Interviewer: The target is the UPF0102 protein SAMN05880556_103358 from Alphaproteobacteria.

Target sequence: MRARSNWGREAVGKTRNRIDRRRAERLGRLAELACRLVLWLKGYRILATRLRLPVGEIDIIAAKGRVLAVVEVKARASLPQALAALPQTSWRRRHAAISHFVARRPHLGHHAIRFDLMVVLPRRLPRHIKDVWRLEN

Starting binder sequence: MSERERKAARVKRLADRFAERYQSPDASEDEAMDLLYRLLTALDTVPRAEGIAAARDLERQINR

Folding the sequences together gives this model.
Amino acid sequence: MRARSNWGREAVGKTRNRIDRRRAERLGRLAELACRLVLWLKGYRILATRLRLPVGEIDIIAAKGRVLAVVEVKARASLPQALAALPQTSWRRRHAAISHFVARRPHLGHHAIRFDLMVVLPRRLPRHIKDVWRLEN
Amino acid sequence: MSERERKAARVKRLADRFAERYQSPDASEDEAMDLLYRLLTALDTVPRAEGIAAARDLERQINR
């Protein structure tokens, strides 16, 4: 039969997965830093990055005036690929996370929450697409 | 050179270097991240209007 136990394959798989994971983490960090630059340029103040809660997760929380933007970062090869992925995003988890974040920060209660997408294409600055999702009543 | 002028010059240098390296196929991802991190830090040291001017020039260079 095919071979031996998974010991050799697992070891090779771990090394490969670790290298791929490191690269994915680097690309994600670069994408997020680029998004922070564009948000800064547009007058936003970054309140949090990489928020991870049991109820949900958010890539970037940023404020400008009376708007509290919940930003999802998508790094893709092209704009159509990024937009095609939009229906797959669990915006309800982002909504749950921002609700929890605001509940513990009373000064944010007056802000209007907006869900935004930022698309990061190769060697381009991110494109910022506002108001891509709303909670249905 | 005043402290304000020195900080503005640093922002411009970092923005120019980032634009060059970010578009280069030879530059590493680590290099681009280091420059961008330094640029974001430097932007906090200047009046917003001056930082915006430098960042808009950078945006035009990259996203033509």
């Amino acid at each position: 039969m095919r071979a031996r136990s998974n010991w050799g394959r697992e070891a090779v798989g771990k090394t490969r997965n670790r290298i791929d994971r490191r690269r994915a983490e680097r690309l994600g960090r670069l994408a997020e830093l680029a998004c922070r630059l564009v948000l800064w340029l547009k007058g936003y103040r970054i309140l949090a990055t990489r928020l991870r809660l049991p109820v949900g997760e958010i890539d970037i929380i940023a404020a400008k005036g009376r708007v509290l933007a919940v930003v999802e970062v998508k790094a893709r090869a092209s704009l159509p690929q990024a937009l095609a992925a939009l229906p797959q995003t669990s915006w309800r988890r982002r909504h749950a996370a921002i609700s929890h974040f605001v509940a513990r920060r009373p000064h944010l209660g007056h802000h209007a929450i907006r869900f935004d997408l930022m698309v990061v294409l190769p060697r381009r600055l991110p494109r910022h697409i506002k108001d891509v999702w709303r909670l249905e009543n | 050179m005043s402290e304000r002028e020195r900080k503005a010059a640093r922002v411009k240098r970092l923005a120019d270097r980032f634009a060059e390296r970010y578009q280069s196929p030879d530059a590493s991802e680590d290099e681009a991240m280091d420059l961008l991190y330094r640029l974001l830090t430097a932007l906090d040291t200047v009046p917003r209007a001056e930082g915006i001017a430098a960042a808009r020039d950078l945006e035009r260079q990259i996203n033509r």

Designer: The structures and binding changes here are all computer predictions, not experimental observations.

Interviewer: The first trial swaps a residue in the binder's second helix: p.Leu40Asp. What happens?

Designer: The predicted effect is negative. Leu40 rests against the target's Leu33, Arg36 and Leu37, and with aspartate the binder has no reliable placement. Burying a charge beside those leucines probably costs more than the nearby arginine can repay.

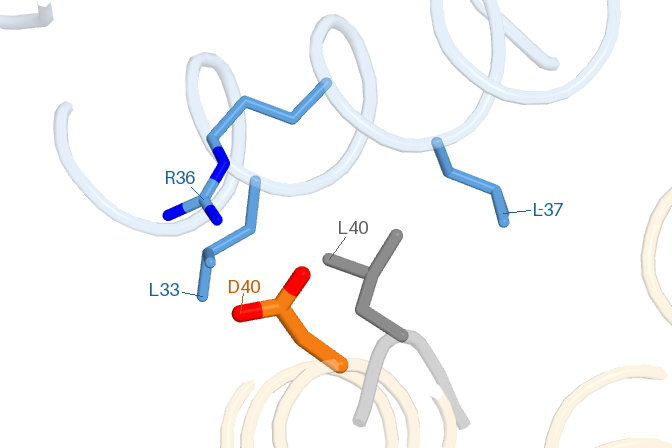
Binder swap p.Leu40Asp, with the old side chain gray, the new one orange and target Leu33, Arg36 and Leu37 blue. Only one of the repeated predictions is pictured each time, with dashes for its possible hydrogen bonds; some don't hold up in repeat predictions, and the text doesn't count them.

Interviewer: What about p.Phe18Asn, p.Asp30Gln and p.Glu59Ala together?

Designer: They score below the baseline, with an uncertain binding position. Originally, Phe18 grazes target Leu125, Asp30 forms a salt bridge with target Arg26, and Glu59 lies against target Leu41 and Leu125. Lost charge pairing or lost packing could each be responsible.

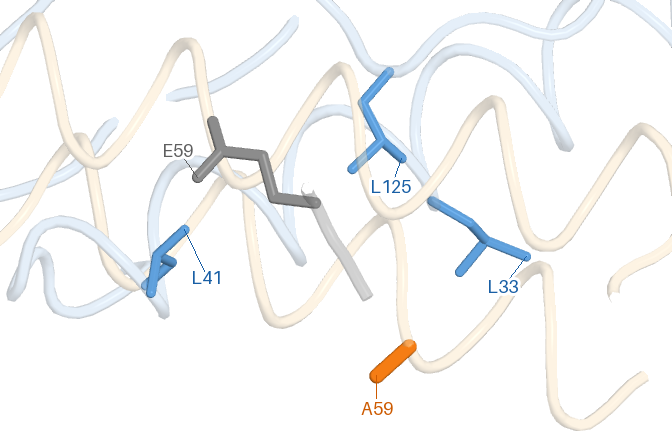
Binder swap p.Glu59Ala, overlaid on the earlier pose, with target Leu33, Leu41 and Leu125.

Interviewer: And p.Arg48Asp, p.Ala55Leu and p.Asn63Pro, in the third helix?

Designer: That set ranks lower and cannot be placed reliably. Arg48 and Asn63 originally hydrogen-bond to the target backbone at Trp40 and Leu125, while Ala55 touches target Leu41. Aspartate and proline lack side-chain donors, which may matter, though no swap is isolated.

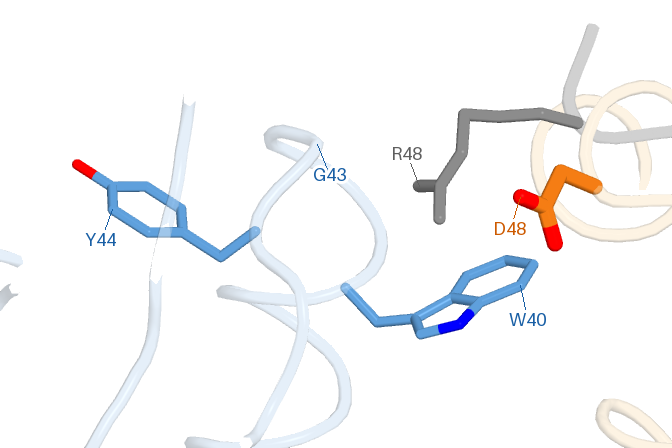
Binder swap p.Arg48Asp with target Trp40, Gly43 and Tyr44.

Interviewer: How do p.Arg48Met, p.Ile52Val and p.Arg56Ile fare?

Designer: They underperform in silico, again without a trustworthy pose. In the baseline, Ile52 meets target Trp40 and Arg56 meets target Leu41. Both replacements are shorter, and methionine cannot reproduce Arg48's hydrogen bond, so several losses may combine.

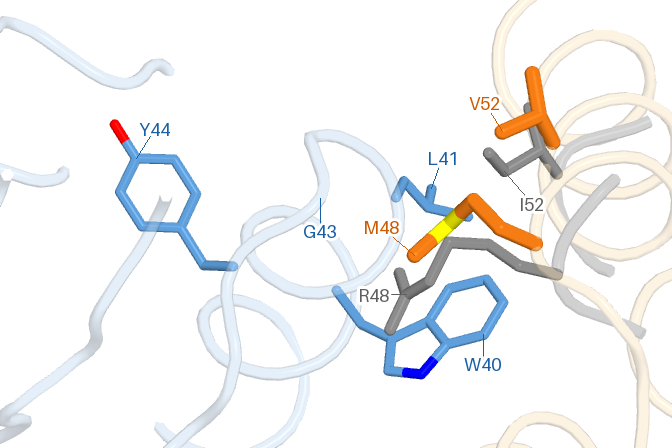
Binder swaps p.Arg48Met and p.Ile52Val with target Trp40, Leu41, Gly43 and Tyr44.

Interviewer: What does p.Arg48Tyr do alone?

Designer: It is predicted to be damaging, and the pose is unresolved. Tyrosine can donate a hydrogen bond, but its rigid ring may reach the backbone of target Trp40 less readily than flexible arginine.

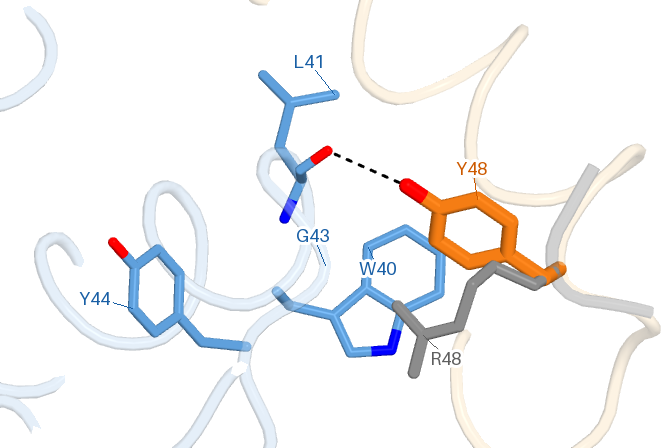
Binder swap p.Arg48Tyr with target Trp40, Leu41, Gly43 and Tyr44.

Interviewer: Next come p.Gln23His, p.Asp30Ser and p.Asp44Asn.

Designer: These rank lower, with no dependable placement, so the starting design remains the baseline. Gln23 and Asp44 only brush target Arg123 and Trp40, respectively, whereas Asp30 pairs with target Arg26. Removing two negative charges near an arginine-rich surface is a plausible cause.

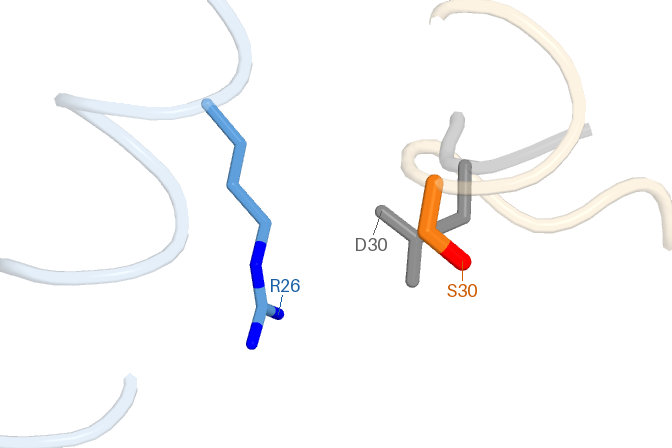
Binder swap p.Asp30Ser with target Arg26.

Interviewer: What comes of p.Tyr37Glu, in the second helix?

Designer: It scores far above the baseline and is carried forward. Tyrosine hardly reaches target Leu33. Glutamate rests against that leucine and forms a salt bridge with target Arg29, so it seems to suit a spot where hydrophobic surface meets positive charge.

Elsewhere, binder Arg48 gains contact with target Gly43 and a hydrogen bond to the Tyr44 backbone. Binder Arg56 leaves target Leu41, and binder Ile62 loses its backbone hydrogen bond to target Arg124.

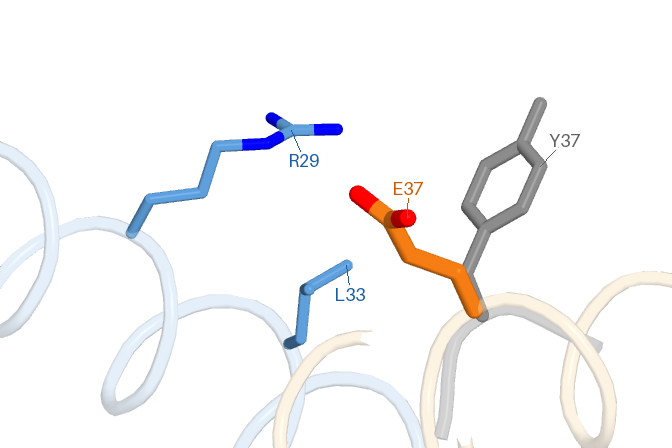
Binder swap p.Tyr37Glu with target Arg29 and Leu33.

Interviewer: On that baseline, how about p.Ser28Val, p.Leu36Ile and p.Arg48Tyr?

Designer: The predicted effect is strongly negative. Position 28 makes no lasting target contact either way, and Ile36 keeps leucine's partners, target Leu33, Ala34 and Leu37. Tyr48 still touches target Trp40 and Gly43, but trades backbone hydrogen bonds at Trp40 and Tyr44 for one at Leu41. The binder shifts, and its Met33 loses target Leu30. Tyr48 is a suspect, given its earlier result alone, but the others may contribute.

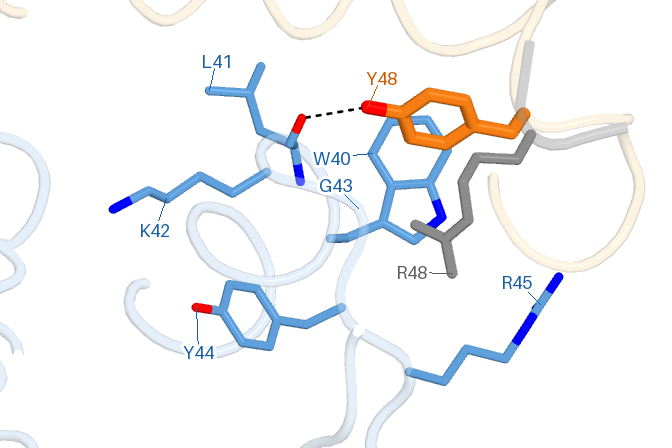
Binder swap p.Arg48Tyr with the target stretch from Trp40 to Arg45.

Interviewer: And p.Gln23Thr, p.Ser24Asp and p.Ala55Leu?

Designer: Together they outperform the baseline in silico and replace it. Positions 23 and 24 only skim target Arg123 before and after, though neighbouring binder Pro25 now settles against it. Leu55 makes fuller contact with target Leu41, which alanine by now scarcely reaches. Better hydrophobic filling may help, as may Asp24's charge, but the credit cannot be divided.

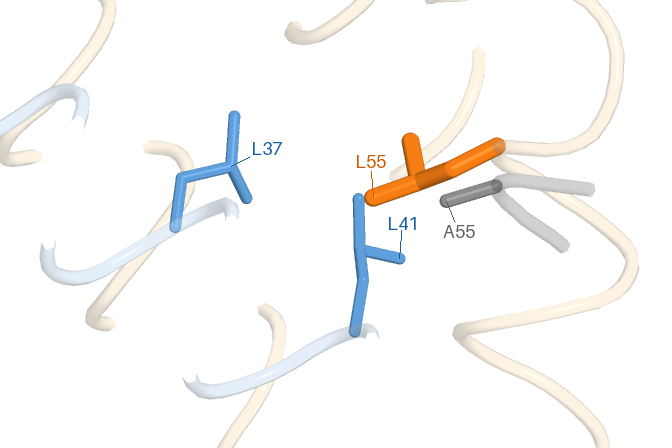
Binder swap p.Ala55Leu with target Leu37 and Leu41.

Interviewer: What follows from p.Pro25Tyr, p.Met33Trp and p.Glu37Ser?

Designer: The design ranks much lower. Tyr25 retains little of proline's contact with target Arg123. Trp33 keeps methionine's partners, target Arg29, Leu30 and Leu33. Ser37 loses the salt bridge to target Arg29 and most contact with target Leu33. Serine plausibly undoes glutamate's benefit, although the bulkier swaps could also hurt.

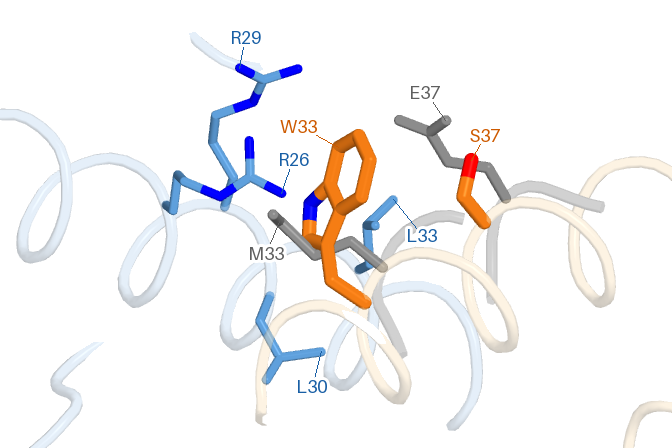
Binder swaps p.Met33Trp and p.Glu37Ser with target Arg26, Arg29, Leu30 and Leu33.

Interviewer: Near the binder's C-terminus, what about p.Leu58Asp, p.Asn63Leu and p.Arg64Gln?

Designer: They are predicted to be very damaging. Position 58 loses its light contact with target Leu37 and Leu125, as does position 64 with target Arg124. Leu63 meets target Leu41, giving up asparagine's packing and backbone hydrogen bond at Leu125. Binder Tyr22 gains target Leu125, but binder Glu59 loses it, and binder Ile62 leaves target Arg124. This end apparently loosens its hold on the target loop.

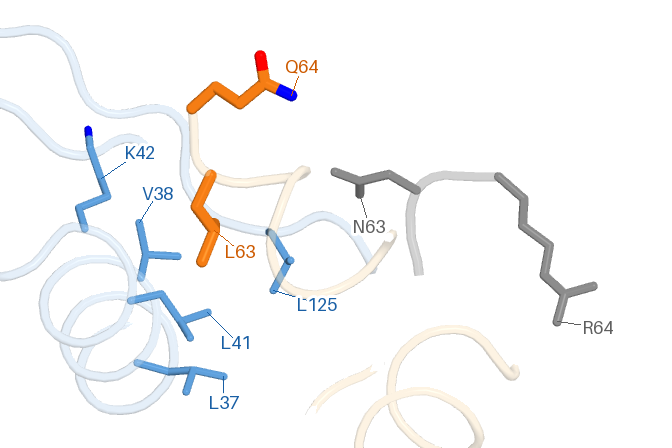
Binder swaps p.Asn63Leu and p.Arg64Gln, with the old binder overlaid on the new pose, near target Leu37, Val38, Leu41, Lys42 and Leu125.

Interviewer: And p.Ile62His by itself?

Designer: It scores far below the baseline. Ile62 nestles against target Arg124 and Leu125, with a backbone hydrogen bond to Arg124, whereas histidine contacts target Val38 instead. Binder Glu59 and Asn63 also lose interactions with target Leu125. Around target Trp40 to Gly43, the binder's Arg48 and Leu55 rearrange their contacts. A flat, polar ring seems a poor substitute for isoleucine against this loop.

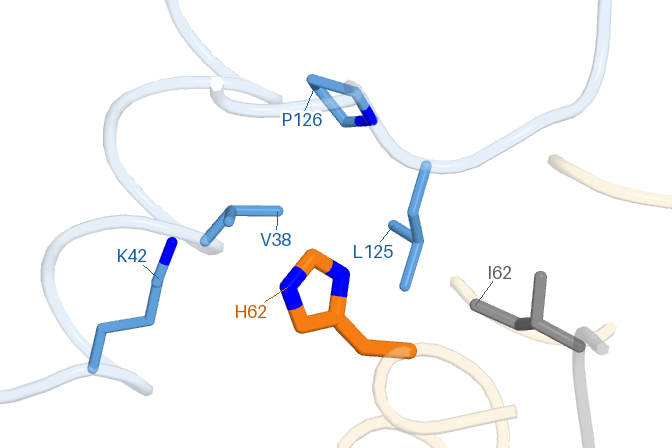
Binder swap p.Ile62His, with the old binder overlaid on the new pose, near target Val38, Lys42, Leu125 and Pro126.

Interviewer: How do p.Glu29Ile, p.Leu36Ala and p.Ile52Val turn out?

Designer: They are predicted to be advantageous and become the baseline. Glu29 has a salt bridge to target Arg23 and touches Leu27. Isoleucine gives up the charge pairing but lies across target Arg23, Arg26, Leu27 and Leu30; arginine's hydrocarbon stem can serve as packing surface too.

Ala36 keeps only target Leu33, while binder Tyr22 and Phe18 pick up target Ala34 and Leu37, perhaps using the vacated space. Position 52 moves from target Trp40 to Leu41. Binder Arg48 gains a hydrogen bond to the target's Leu41 backbone but leaves Gly43, and binder Leu40 leaves target Leu33. No single swap can claim the gain.

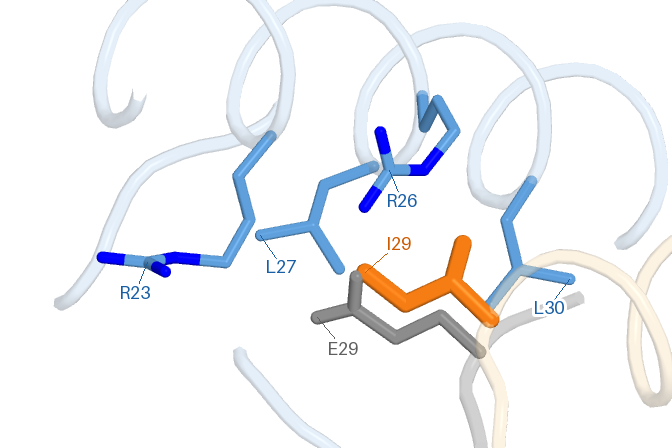
Binder swap p.Glu29Ile with target Arg23, Arg26, Leu27 and Leu30.

Interviewer: What is the effect of p.Ala32Ile?

Designer: It is predicted to be tolerated, ranking about level, so the baseline stands. Both residues touch target Leu30, and the extra bulk finds no new partner.

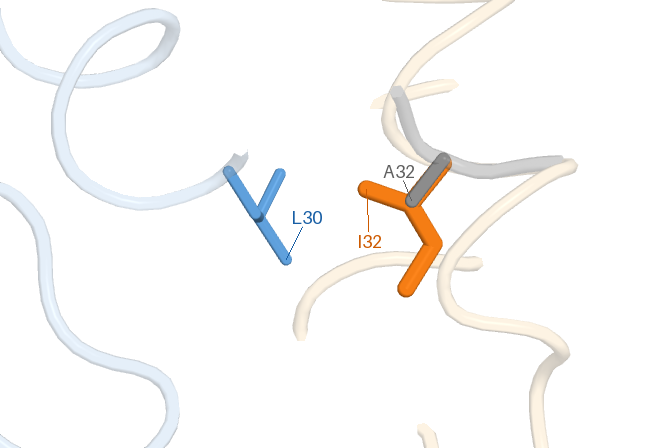
Binder swap p.Ala32Ile with target Leu30.

Interviewer: And p.Ala8Ile, p.Val11Ala and p.Met33Ile?

Designer: The predicted effect is neutral, and they are not kept. Positions 8 and 11, in the first helix, make no persistent target contact. Ile33 preserves methionine's contacts with target Arg26, Arg29, Leu30 and Leu33. Binder Phe18 gains target Leu30 as binder Ile29 loses it, possibly an even exchange.

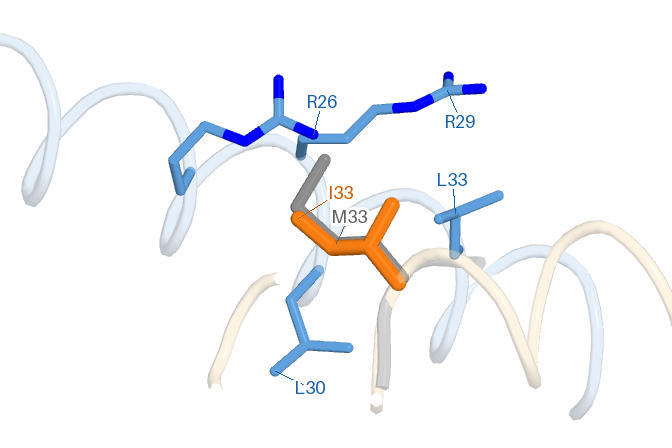
Binder swap p.Met33Ile with target Arg26, Arg29, Leu30 and Leu33.

Interviewer: What about p.Pro25Asp, p.Leu39Phe and p.Gly51Trp?

Designer: They underperform badly in silico, leaving no credible pose. In the baseline, Pro25 leans on target Arg123, Leu39 on target Leu37, and Gly51 just reaches target Trp40. The aromatic rings may crowd the interface, or losing proline may loosen the binder's loop, but there are no reliable new contacts to settle it.

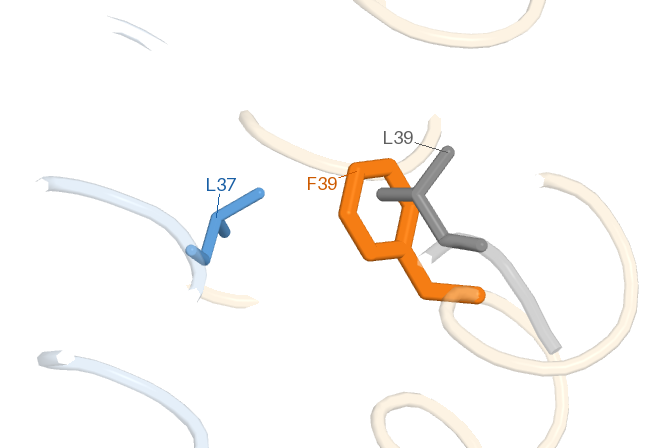
Binder swap p.Leu39Phe with target Leu37.

Interviewer: Which design is best overall?

Designer: The one carrying p.Gln23Thr, p.Ser24Asp, p.Glu29Ile, p.Leu36Ala, p.Tyr37Glu, p.Ile52Val and p.Ala55Leu. It ranks far above the start, with a confidently predicted interface.

Its sequence is: MSERERKAARVKRLADRFAERYTDPDASIDEAMDLAERLLTALDTVPRAEGVAALRDLERQINR

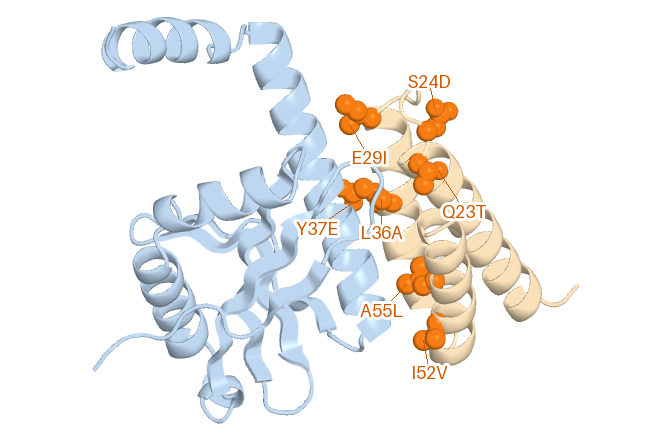
The final complex, with the target pale blue, the binder pale orange and side chains that differ from the start as orange spheres.

Interviewer: What does this target want from a binder?

Designer: The predictions favor hydrophobic coverage of the target helix from Leu27 to Leu41. The binder supplies it through aliphatic residues at 29, 32, 33, 36, 39, 40, 43, 52 and 55, alongside Phe18 and Tyr22. Bigger is not always better: alanine serves at 32 and 36.

At the edges, they favor acidic binder residues at 30 and 37, near target Arg26 and Arg29. Glu37 gives the clearest single gain, although the final model retains only its contact with target Leu33, so the salt bridge may not be the whole explanation. They also favor binder Arg48 for hydrogen bonding to the target backbone at Trp40 and Leu41, and binder Tyr22, Pro25, Leu58, Glu59 and Ile62 against the target loop from Arg123 to Leu125.

The clearest things to avoid in the binder are aspartate at 40, tyrosine at 48 and histidine at 62, each predicted to be damaging alone. Replacing Pro25, Asp30 or Asn63 also looks risky, though that evidence comes only from combined swaps.